# Replacements in a minibinder against hydroxyisourate hydrolase

A phenylalanine in a strand of hydroxyisourate hydrolase from Streptomyces gave this site its character, since the starting binder met both its backbone and its ring. That binder was a 90-residue miniprotein. Nothing was measured in the laboratory: all structures and outcomes were computed.

Target sequence: MDIRRSPDGTGDDFPTIIVKVTDLEAGGPASGLAYRLARLENDGWRLVASGETDRYGALVYVEVVQQSHYQLRLEVDSYFSPLARPRFYYPVTLTFHSGAASYVHHISVLLSPEGFQTYVEFDPPVR

Starting binder sequence: GVRIEYVGRVPVEVPDDDDDGPRRAYPLIALIREDRDDDDGPRVILNVVQLFVDEGSDLDATRRFVRRVLADEAVAEARRRLLALIDELQ

Computed backbone of the complex, before any changes:
């Protein structure tokens, strides 16, 4: 399963984005939450990944291009809609920069019908 | 250290892609920056809390959410400012 153990000295680039989403209303992982990940290119945002969070509320993206801007969209309105109210009016969107040296970027998202909280950890510019 | 970068309303028009008609969404945001330098090296953590409030919202539930996610005393000022903004919506 885990081929992401580099860079344990091999010199391979292993930048990864790991997102974990918690459903505060249900008290557990936000499983089956639709997402789209885009990277800013010269001519606009390019979709580079999409899917649904897994049974642990997680998604992992391993083809991170360093020094790039990424935008993650979480389709929280669809996620909460079958339970009815309340509703979000637009997707949760996080824009972040991948940096130069970090091999793992952790993003934690806590969701509720009333709002959300994110923790985005990123390295400062490489010296 | 912890720094509050912004607490307030986002002055952005919320897109209405639905046929439900126009809705008033009041994205209230707290943006909190923490600079760390520990055994793992220097890093920056952004803590963002965004609230979705409209005319039908249960504001008591919204206040409970704010208190839950910003319970730490290190962010108490952000919590107080968000709660004050919610009170202005009544």
């Amino acid at each position: 399963m885990d081929i992401r153990r580099s860079p344990d000295g091999t010199g391979d680039d292993f930048p990864t984005i790991i997102v974990k989403v918690t459903d505060l209303e249900a008290g557990g992982p936000a499983s089956g939450l639709a997402y789209r990940l885009a990277r800013l290119e010269n001519d606009g945002w390019r979709l580079v990944a999409s899917g649904e969070t897994d049974r642990y509320g997680a998604l992992v993206y391993v083809e991170v291009v360093q020094q790039s801007h990424y935008q993650l969209r979480l389709e929280v309105d669809s996620y909460f809609s079958p339970l009815a109210r309340p509703r979000f009016y637009y997707p949760v969107t996080l824009t972040f920069h991948s940096g130069a040296a970090s091999y793992v970027h952790h993003i934690s998202v806590l969701l509720s019908p009333e709002g959300f909280q994110t923790y985005v950890e990123f390295d400062p510019p490489v010296r | 250290g912890v720094r509050i970068e912004y607490v307030g309303r986002v002055p952005v028009e919320v897109p209405d892609d639905d046929d439900d008609g126009p809705r008033r969404a009041y994205p209230l945001i707290a943006l909190i920056r923490e600079d760390r330098d520990d055994d793992d090296g220097p890093r920056v953590i952004l803590n963002v809390v965004q609230l979705f409030v409209d005319e039908g919202s249960d504001l008591d539930a919204t206040r409970r959410f704010v208190r839950r996610v910003l319970a730490d005393e290190a962010v108490a000022e952000a919590r107080r400012r968000l709660l004050a903004l919610i009170d202005e919506l009544q």

The phenylalanine was the target's Phe116. The binder's third strand ran antiparallel to the target, with binder positions 44, 46, 48, 50 and 52 making backbone hydrogen bonds to target Phe122, Val120, Thr118, Phe116 and Glu114, respectively. The binder's first helix lay alongside, reaching the target's Leu24. Each design below made two replacements in the running best, which at first was the starting binder.

## p.Pro42Val and p.Phe65Leu

With p.Pro42Val and p.Phe65Leu introduced, the predicted verdict for binding was a large impairment. The binder's helical Phe65 had packed against target Leu24, Ser112, Glu114, Gly115 and Phe116; the smaller leucine missed Leu24 and Phe116. In the third strand, binder position 42 lost its faint contact with target Asp123 and Pro124. The pose shifted, and binder Val44 lost its backbone bond to target Phe122.

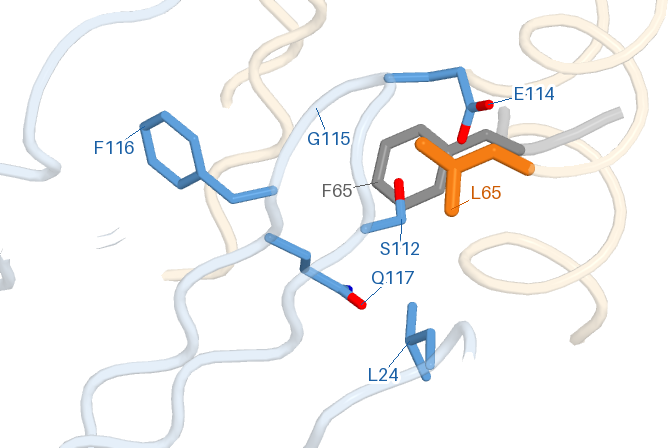
The p.Phe65Leu replacement beside target Leu24, Ser112 and Phe116, with the old side chain gray, the new one orange and target residues blue. These views use one predicted model apiece and draw its polar contacts as dashes; the text follows the consensus of the predictions, so the two can differ.

## p.Asp20Asn and p.Asn47Lys

The modelled interface with p.Asp20Asn and p.Asn47Lys was likely equal to that of the running best. Binder loop position 20 made no lasting contact either way. In the third strand, binder Asn47 had hydrogen-bonded to target Gln117 and rested on Tyr119, whereas lysine only leaned on Gln117. Binder Val69 also lost its bond to Gln117, so these bonds appeared dispensable here, though binder Phe52 gained target Tyr89.

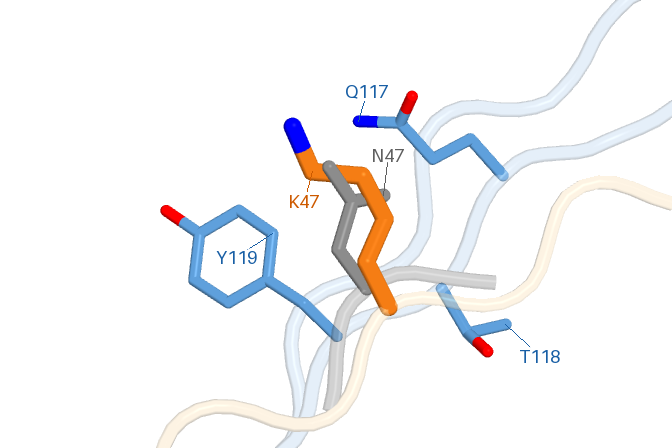
The p.Asn47Lys replacement near target Gln117 and Tyr119.

## p.Pro42Asn and p.Phe65Gln

In silico, the predicted affinity of the p.Pro42Asn and p.Phe65Gln design declined sharply relative to the running best. No reliable placement emerged. Polar glutamine was plausibly a poor substitute for the binder's ring against target Leu24 and Phe116, although the lost proline could also have contributed.

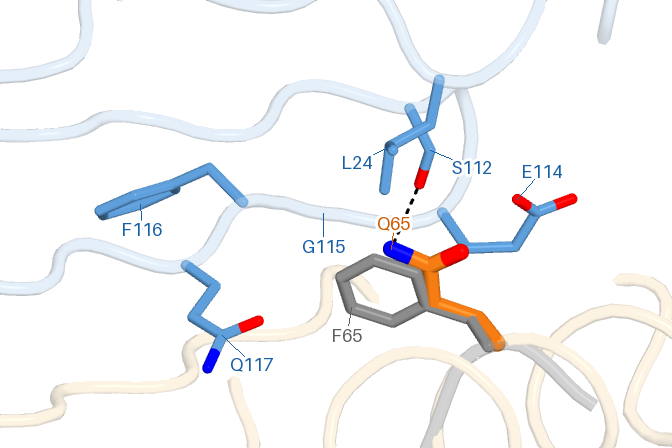
The p.Phe65Gln replacement with target Leu24, Ser112 and Phe116.

## p.Ala61His and p.Phe65Leu

Introducing p.Ala61His and p.Phe65Leu brought a large predicted impairment of binding. The binder's helical Ala61 had sat against target Glu114, which histidine only grazed. Binder Leu65 kept just target Ser112 and Glu114, again suggesting that leucine could not span the patch covered by phenylalanine.

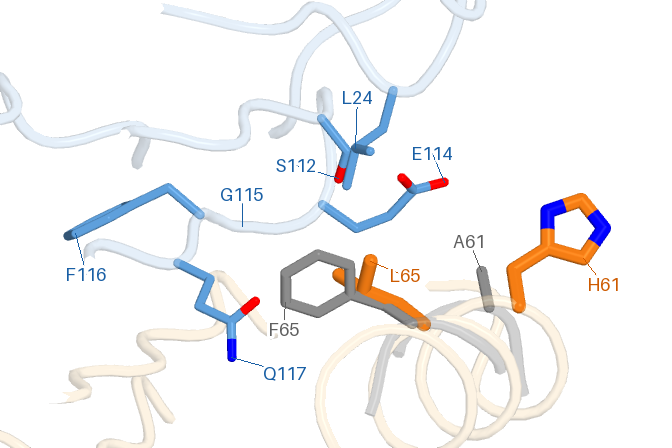
The p.Ala61His and p.Phe65Leu replacements near target Leu24, Glu114 and Phe116.

## p.Pro27Ala and p.Asn47Met

The computed interface with p.Pro27Ala and p.Asn47Met was likely worse than that of the running best. Binder position 27, in the second strand, had no persistent contact in either form. Binder Met47 packed against target Gln117 and Tyr119 without asparagine's hydrogen bond. Lysine had lost that bond with no evident cost, so the contacts left this decline unexplained.

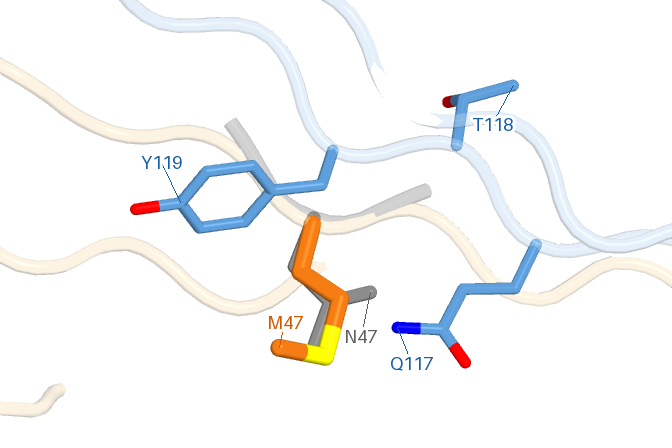
The p.Asn47Met replacement beside target Gln117 and Tyr119.

## p.Val49Ile and p.Gln50Val

For p.Val49Ile with p.Gln50Val, predicted affinity declined relative to the running best. Both third-strand positions kept their contacts: binder 49 with target Gln117, and binder 50 with target Phe116, backbone bond included. Binder Phe52 exchanged target Tyr90 for Pro86, hinting that the branched side chains altered the fit nearby, but no clear cause emerged.

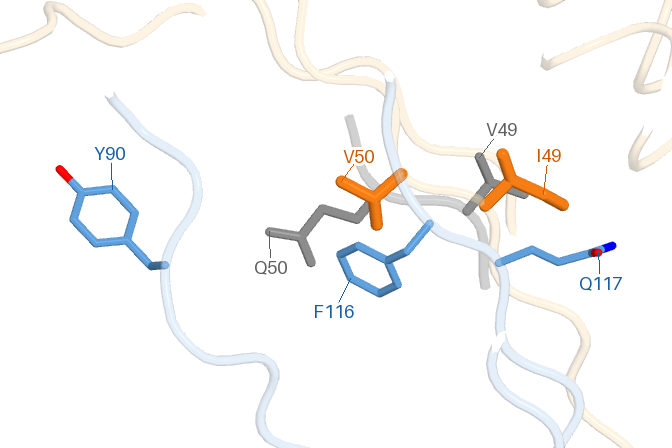
The p.Val49Ile and p.Gln50Val replacements with target Tyr90, Phe116 and Gln117.

## p.Pro15Met and p.Phe65Ser

With p.Pro15Met and p.Phe65Ser, the predicted verdict was a severe impairment of binding. The complex could not be modelled with confidence. The binder's loop residue Pro15 had made no stable target contact, which made removal of the broad ring at binder position 65 the likelier cause.

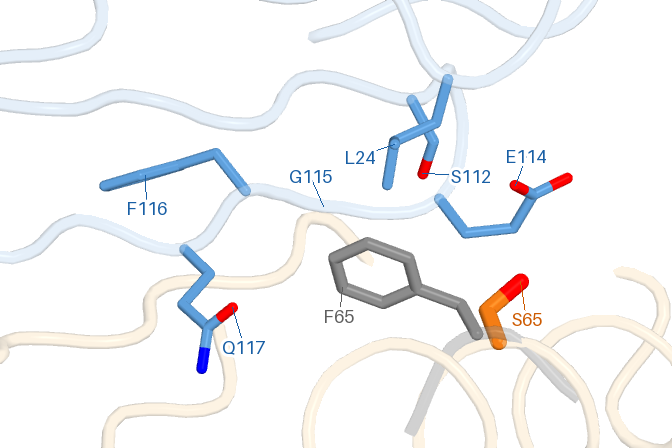
The p.Phe65Ser variant laid onto the earlier pose, near target Leu24 and Phe116.

## p.Asn47Tyr and p.Val69Gln

The predicted interface for p.Asn47Tyr with p.Val69Gln was likely far worse than that of the running best. Its geometry was uncertain. Binder Asn47 and the helical Val69 had both engaged target Gln117, valine through packing and a backbone hydrogen bond. Enlarging both may have crowded that residue.

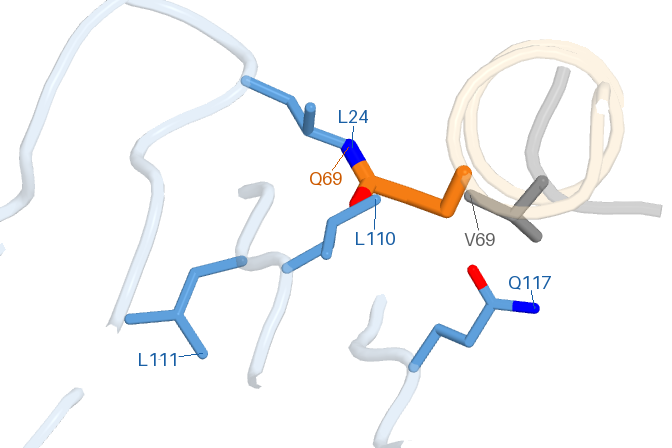
The p.Val69Gln variant laid onto the earlier pose, near target Leu110 and Gln117.

## p.Ile45Phe and p.Thr62His

In silico, p.Ile45Phe with p.Thr62His lowered predicted affinity steeply relative to the running best. No dependable pose was found. The binder's strand residue Ile45 had packed against target Tyr119 and Glu121, while its helical Thr62 had brushed Glu114. Either new ring might have been too bulky.

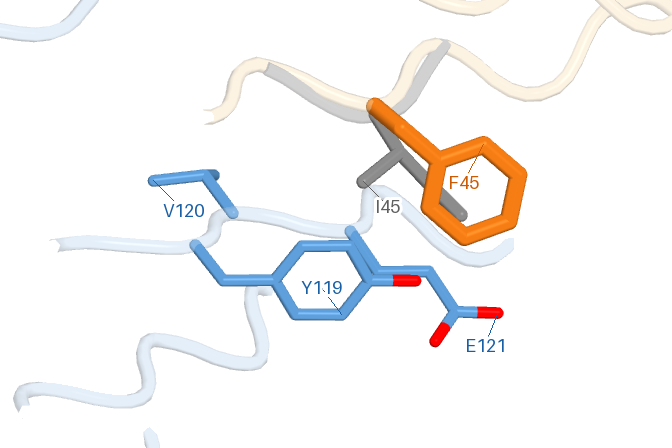
The p.Ile45Phe replacement with target Tyr119, Val120 and Glu121.

## p.Pro27Lys and p.Phe65Tyr

When p.Pro27Lys and p.Phe65Tyr were introduced, the predicted verdict was a large impairment of binding. Binder position 27 still had no regular partner. Binder Tyr65 kept the ring's contacts except target Glu114, and added hydrogen bonding to the backbone of target Leu110, Gly115, Phe116 and Gln117. These extra bonds did not explain the result; perhaps burying a hydroxyl cost more than they repaid.

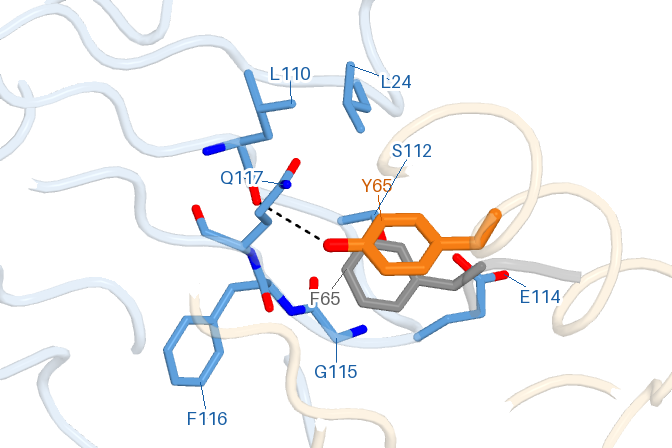
The p.Phe65Tyr replacement among target Leu24, Leu110, Gly115, Phe116 and Gln117.

## p.Phe65Ile and p.Leu70Ile

The modelled interface with p.Phe65Ile and p.Leu70Ile was likely much worse than that of the running best. The binder's position was unresolved. Its loop residue Leu70 had only skimmed target Gln117. Isoleucine at binder position 65 kept the hydrophobicity but lacked the flat ring, suggesting that shape mattered as well.

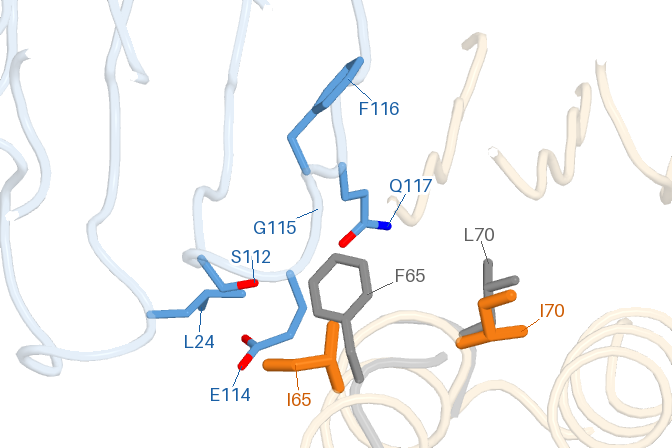
The p.Phe65Ile and p.Leu70Ile replacements with target Leu24, Phe116 and Gln117.

## p.Arg23Pro and p.Arg43Thr

The predicted affinity of the p.Arg23Pro and p.Arg43Thr design was on par with the running best. Binder position 23, in the second strand, made no sustained contact before or after. In the third strand, binder Arg43 had formed a salt bridge with target Glu121, while threonine merely brushed Phe122. The bridge seemed to add little, as is common where water competes for charges.

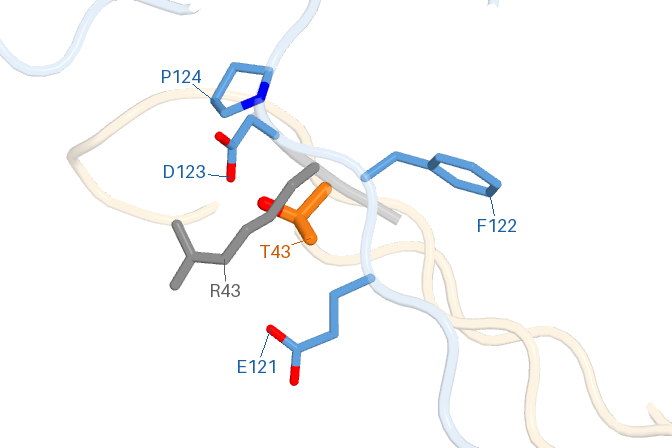
The p.Arg43Thr replacement near target Glu121 and Phe122.

## p.Asn47Ile and p.Val69His

With p.Asn47Ile and p.Val69His, the predicted verdict for binding was impairment. Binder Ile47 kept target Tyr119 but lost Gln117. Binder His69 hydrogen-bonded to target Gln117 and packed against it and Leu110. Meanwhile binder Phe65 and Arg68 both lost their packing on target Leu24, so the larger histidine may have nudged the helix away.

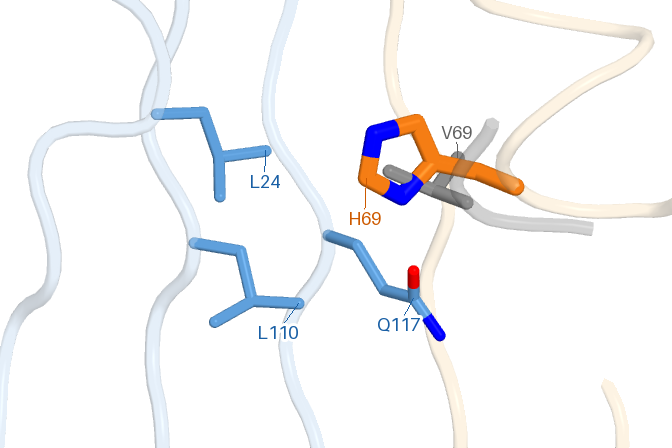
The p.Val69His replacement with target Leu24, Leu110 and Gln117.

## p.Val48Gln and p.Leu51Ala

The computed interface with p.Val48Gln and p.Leu51Ala was likely better than that of the running best. Both lay in the binder's third strand. Gln48 kept valine's backbone bond to target Thr118, and Ala51, like leucine, only grazed target Glu114 and Gly115. Binder Phe52 gained target Tyr89, but that had also happened in designs that did not improve, so the contacts offered no clear explanation. Both replacements were carried forward into the new running best.

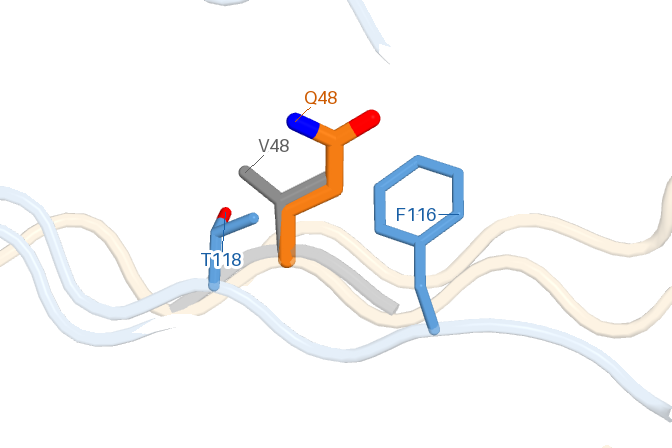
The p.Val48Gln replacement beside target Phe116 and Thr118.

## p.Asn47Tyr and p.Val69Tyr

In silico, p.Asn47Tyr with p.Val69Tyr reduced predicted affinity greatly relative to the running best. Binder Tyr47 rested on target Tyr119 without the bond to Gln117. Binder Tyr69 kept its backbone bond to target Gln117 but packed on Leu24 instead. As in the earlier paired enlargements, the space around target Gln117 seemed ill suited to added bulk.

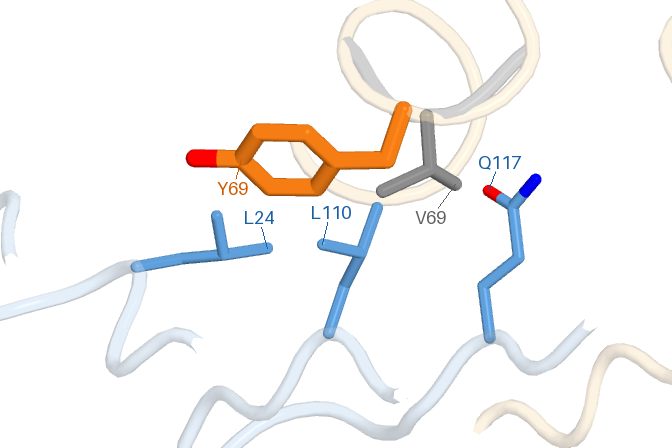
The p.Val69Tyr replacement with target Leu24, Leu110 and Gln117.

## p.Pro27Leu and p.Phe52Asn

With p.Pro27Leu and p.Phe52Asn introduced, the predicted verdict for binding was improvement. Binder Pro27 had barely reached target Tyr90, whereas leucine packed against Tyr89. Binder Phe52 had lain against target Phe88, Tyr89, Glu114, Gly115 and Phe116. Asparagine kept the backbone bond to Glu114, packed on target Arg87 and Tyr89, and hydrogen-bonded to Arg87's backbone.

Binder Asp54 gained a salt bridge to target Arg87, while binder Ile45 lost target Tyr119. A small polar residue and a new hydrophobic contact plausibly suited this target loop, though their contributions could not be separated. Both replacements joined the running best.

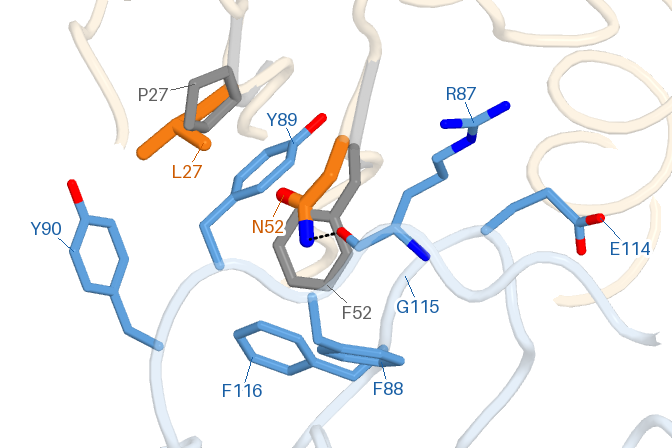
The p.Pro27Leu and p.Phe52Asn replacements near target Arg87, Tyr89 and Glu114.

## p.Gly56Gln and p.Thr62Tyr

The predicted interface with p.Gly56Gln and p.Thr62Tyr was likely far worse than that of the running best. No trustworthy arrangement emerged. The backbone of the binder's loop residue Gly56 had hydrogen-bonded to target Arg85 and Arg87, perhaps in a conformation needing glycine's flexibility. Alternatively, a ring at binder position 62 may again have been too large beside target Glu114.

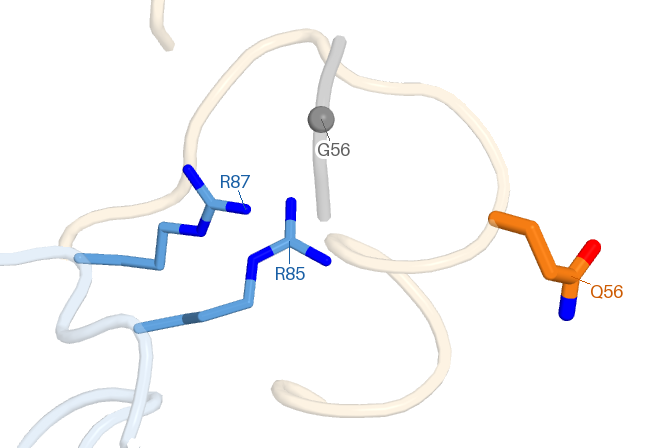
The p.Gly56Gln variant laid onto the earlier pose, beside target Arg85 and Arg87.

## p.Arg23Ile and p.Val44Ile

For p.Arg23Ile with p.Val44Ile, predicted affinity was level with the running best. Binder position 23 only brushed target Tyr89 in either form. Binder Ile44 lost valine's packing against target Phe122 and Pro124 but kept the backbone bond to Phe122, suggesting that strand pairing mattered more here than side-chain contact.

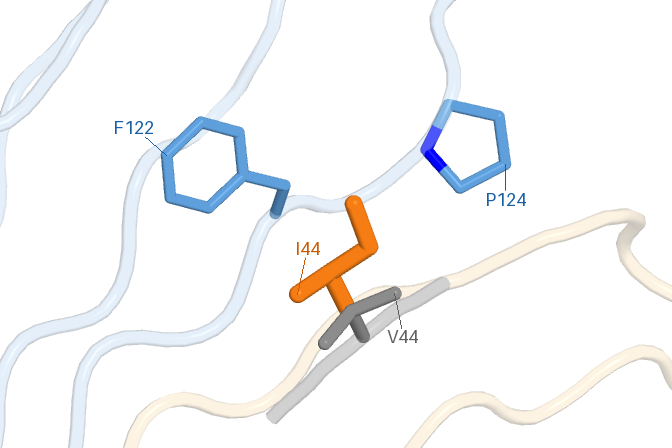
The p.Val44Ile replacement near target Phe122 and Pro124.

## p.Arg43Val and p.Asn52Tyr

Introducing p.Arg43Val and p.Asn52Tyr gave a predicted impairment of binding. Binder Val43 touched target Glu121 without a salt bridge, a loss tolerated earlier. Binder Tyr52 kept the backbone bond to target Glu114 but traded Arg87 and Tyr89 for Pro86 and Phe88. Binder Val14 and Ala25 lost target Tyr89, and binder Asp54 lost its packing on target Arg87. The returning ring probably disturbed the fit against this loop.

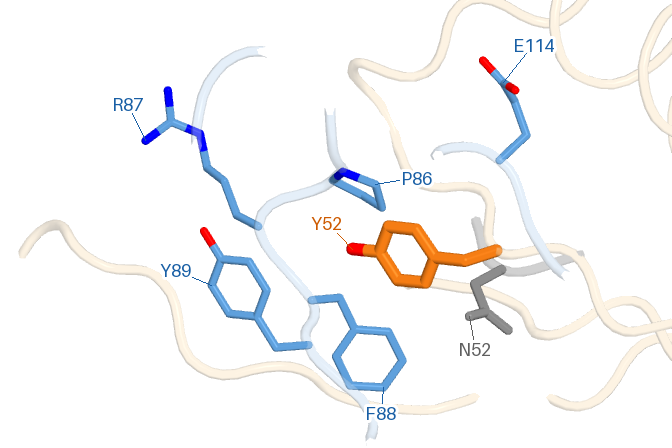
The p.Asn52Tyr replacement with target Pro86, Arg87, Phe88 and Tyr89.

## The final design and what the target wanted

The best design overall carried p.Pro27Leu, p.Val48Gln, p.Leu51Ala and p.Phe52Asn. It was predicted to bind far better than the starting binder, with a confidently modelled interface.

Final binder sequence: GVRIEYVGRVPVEVPDDDDDGPRRAYLLIALIREDRDDDDGPRVILNQVQANVDEGSDLDATRRFVRRVLADEAVAEARRRLLALIDELQ

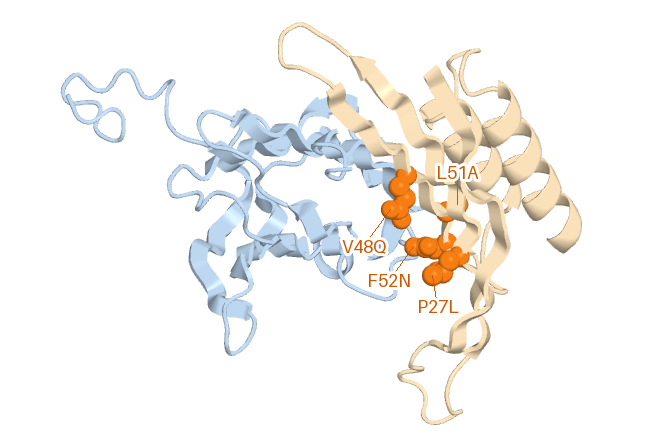
The whole final complex, with the target pale blue, the binder pale orange and side chains that differ from the start as orange spheres.

The predictions favored a binder strand paired through its backbone with target residues 114 to 122, and phenylalanine at binder position 65 across target Leu24, Ser112 and Glu114 to Phe116. Every design replacing that phenylalanine, even with tyrosine, fared far worse, although each carried a second replacement.

At the target's Arg85 to Tyr89 loop, they favored small, polar Asn52 together with hydrophobic Leu27 on the binder, supported by its Asp54 and Gly56. Binder Gln48 and Ala51 were likewise favored as a pair. Binder positions 23, 43 and 44 tolerated some change, and the salt bridge to target Glu121 appeared optional.

On the evidence of paired replacements, the predictions argued against rings at binder positions 45, 52, 61 and 62, and against enlarging binder Asn47 and Val69 together around target Gln117. They favored compact side chains at those positions, with the large ring kept at binder position 65.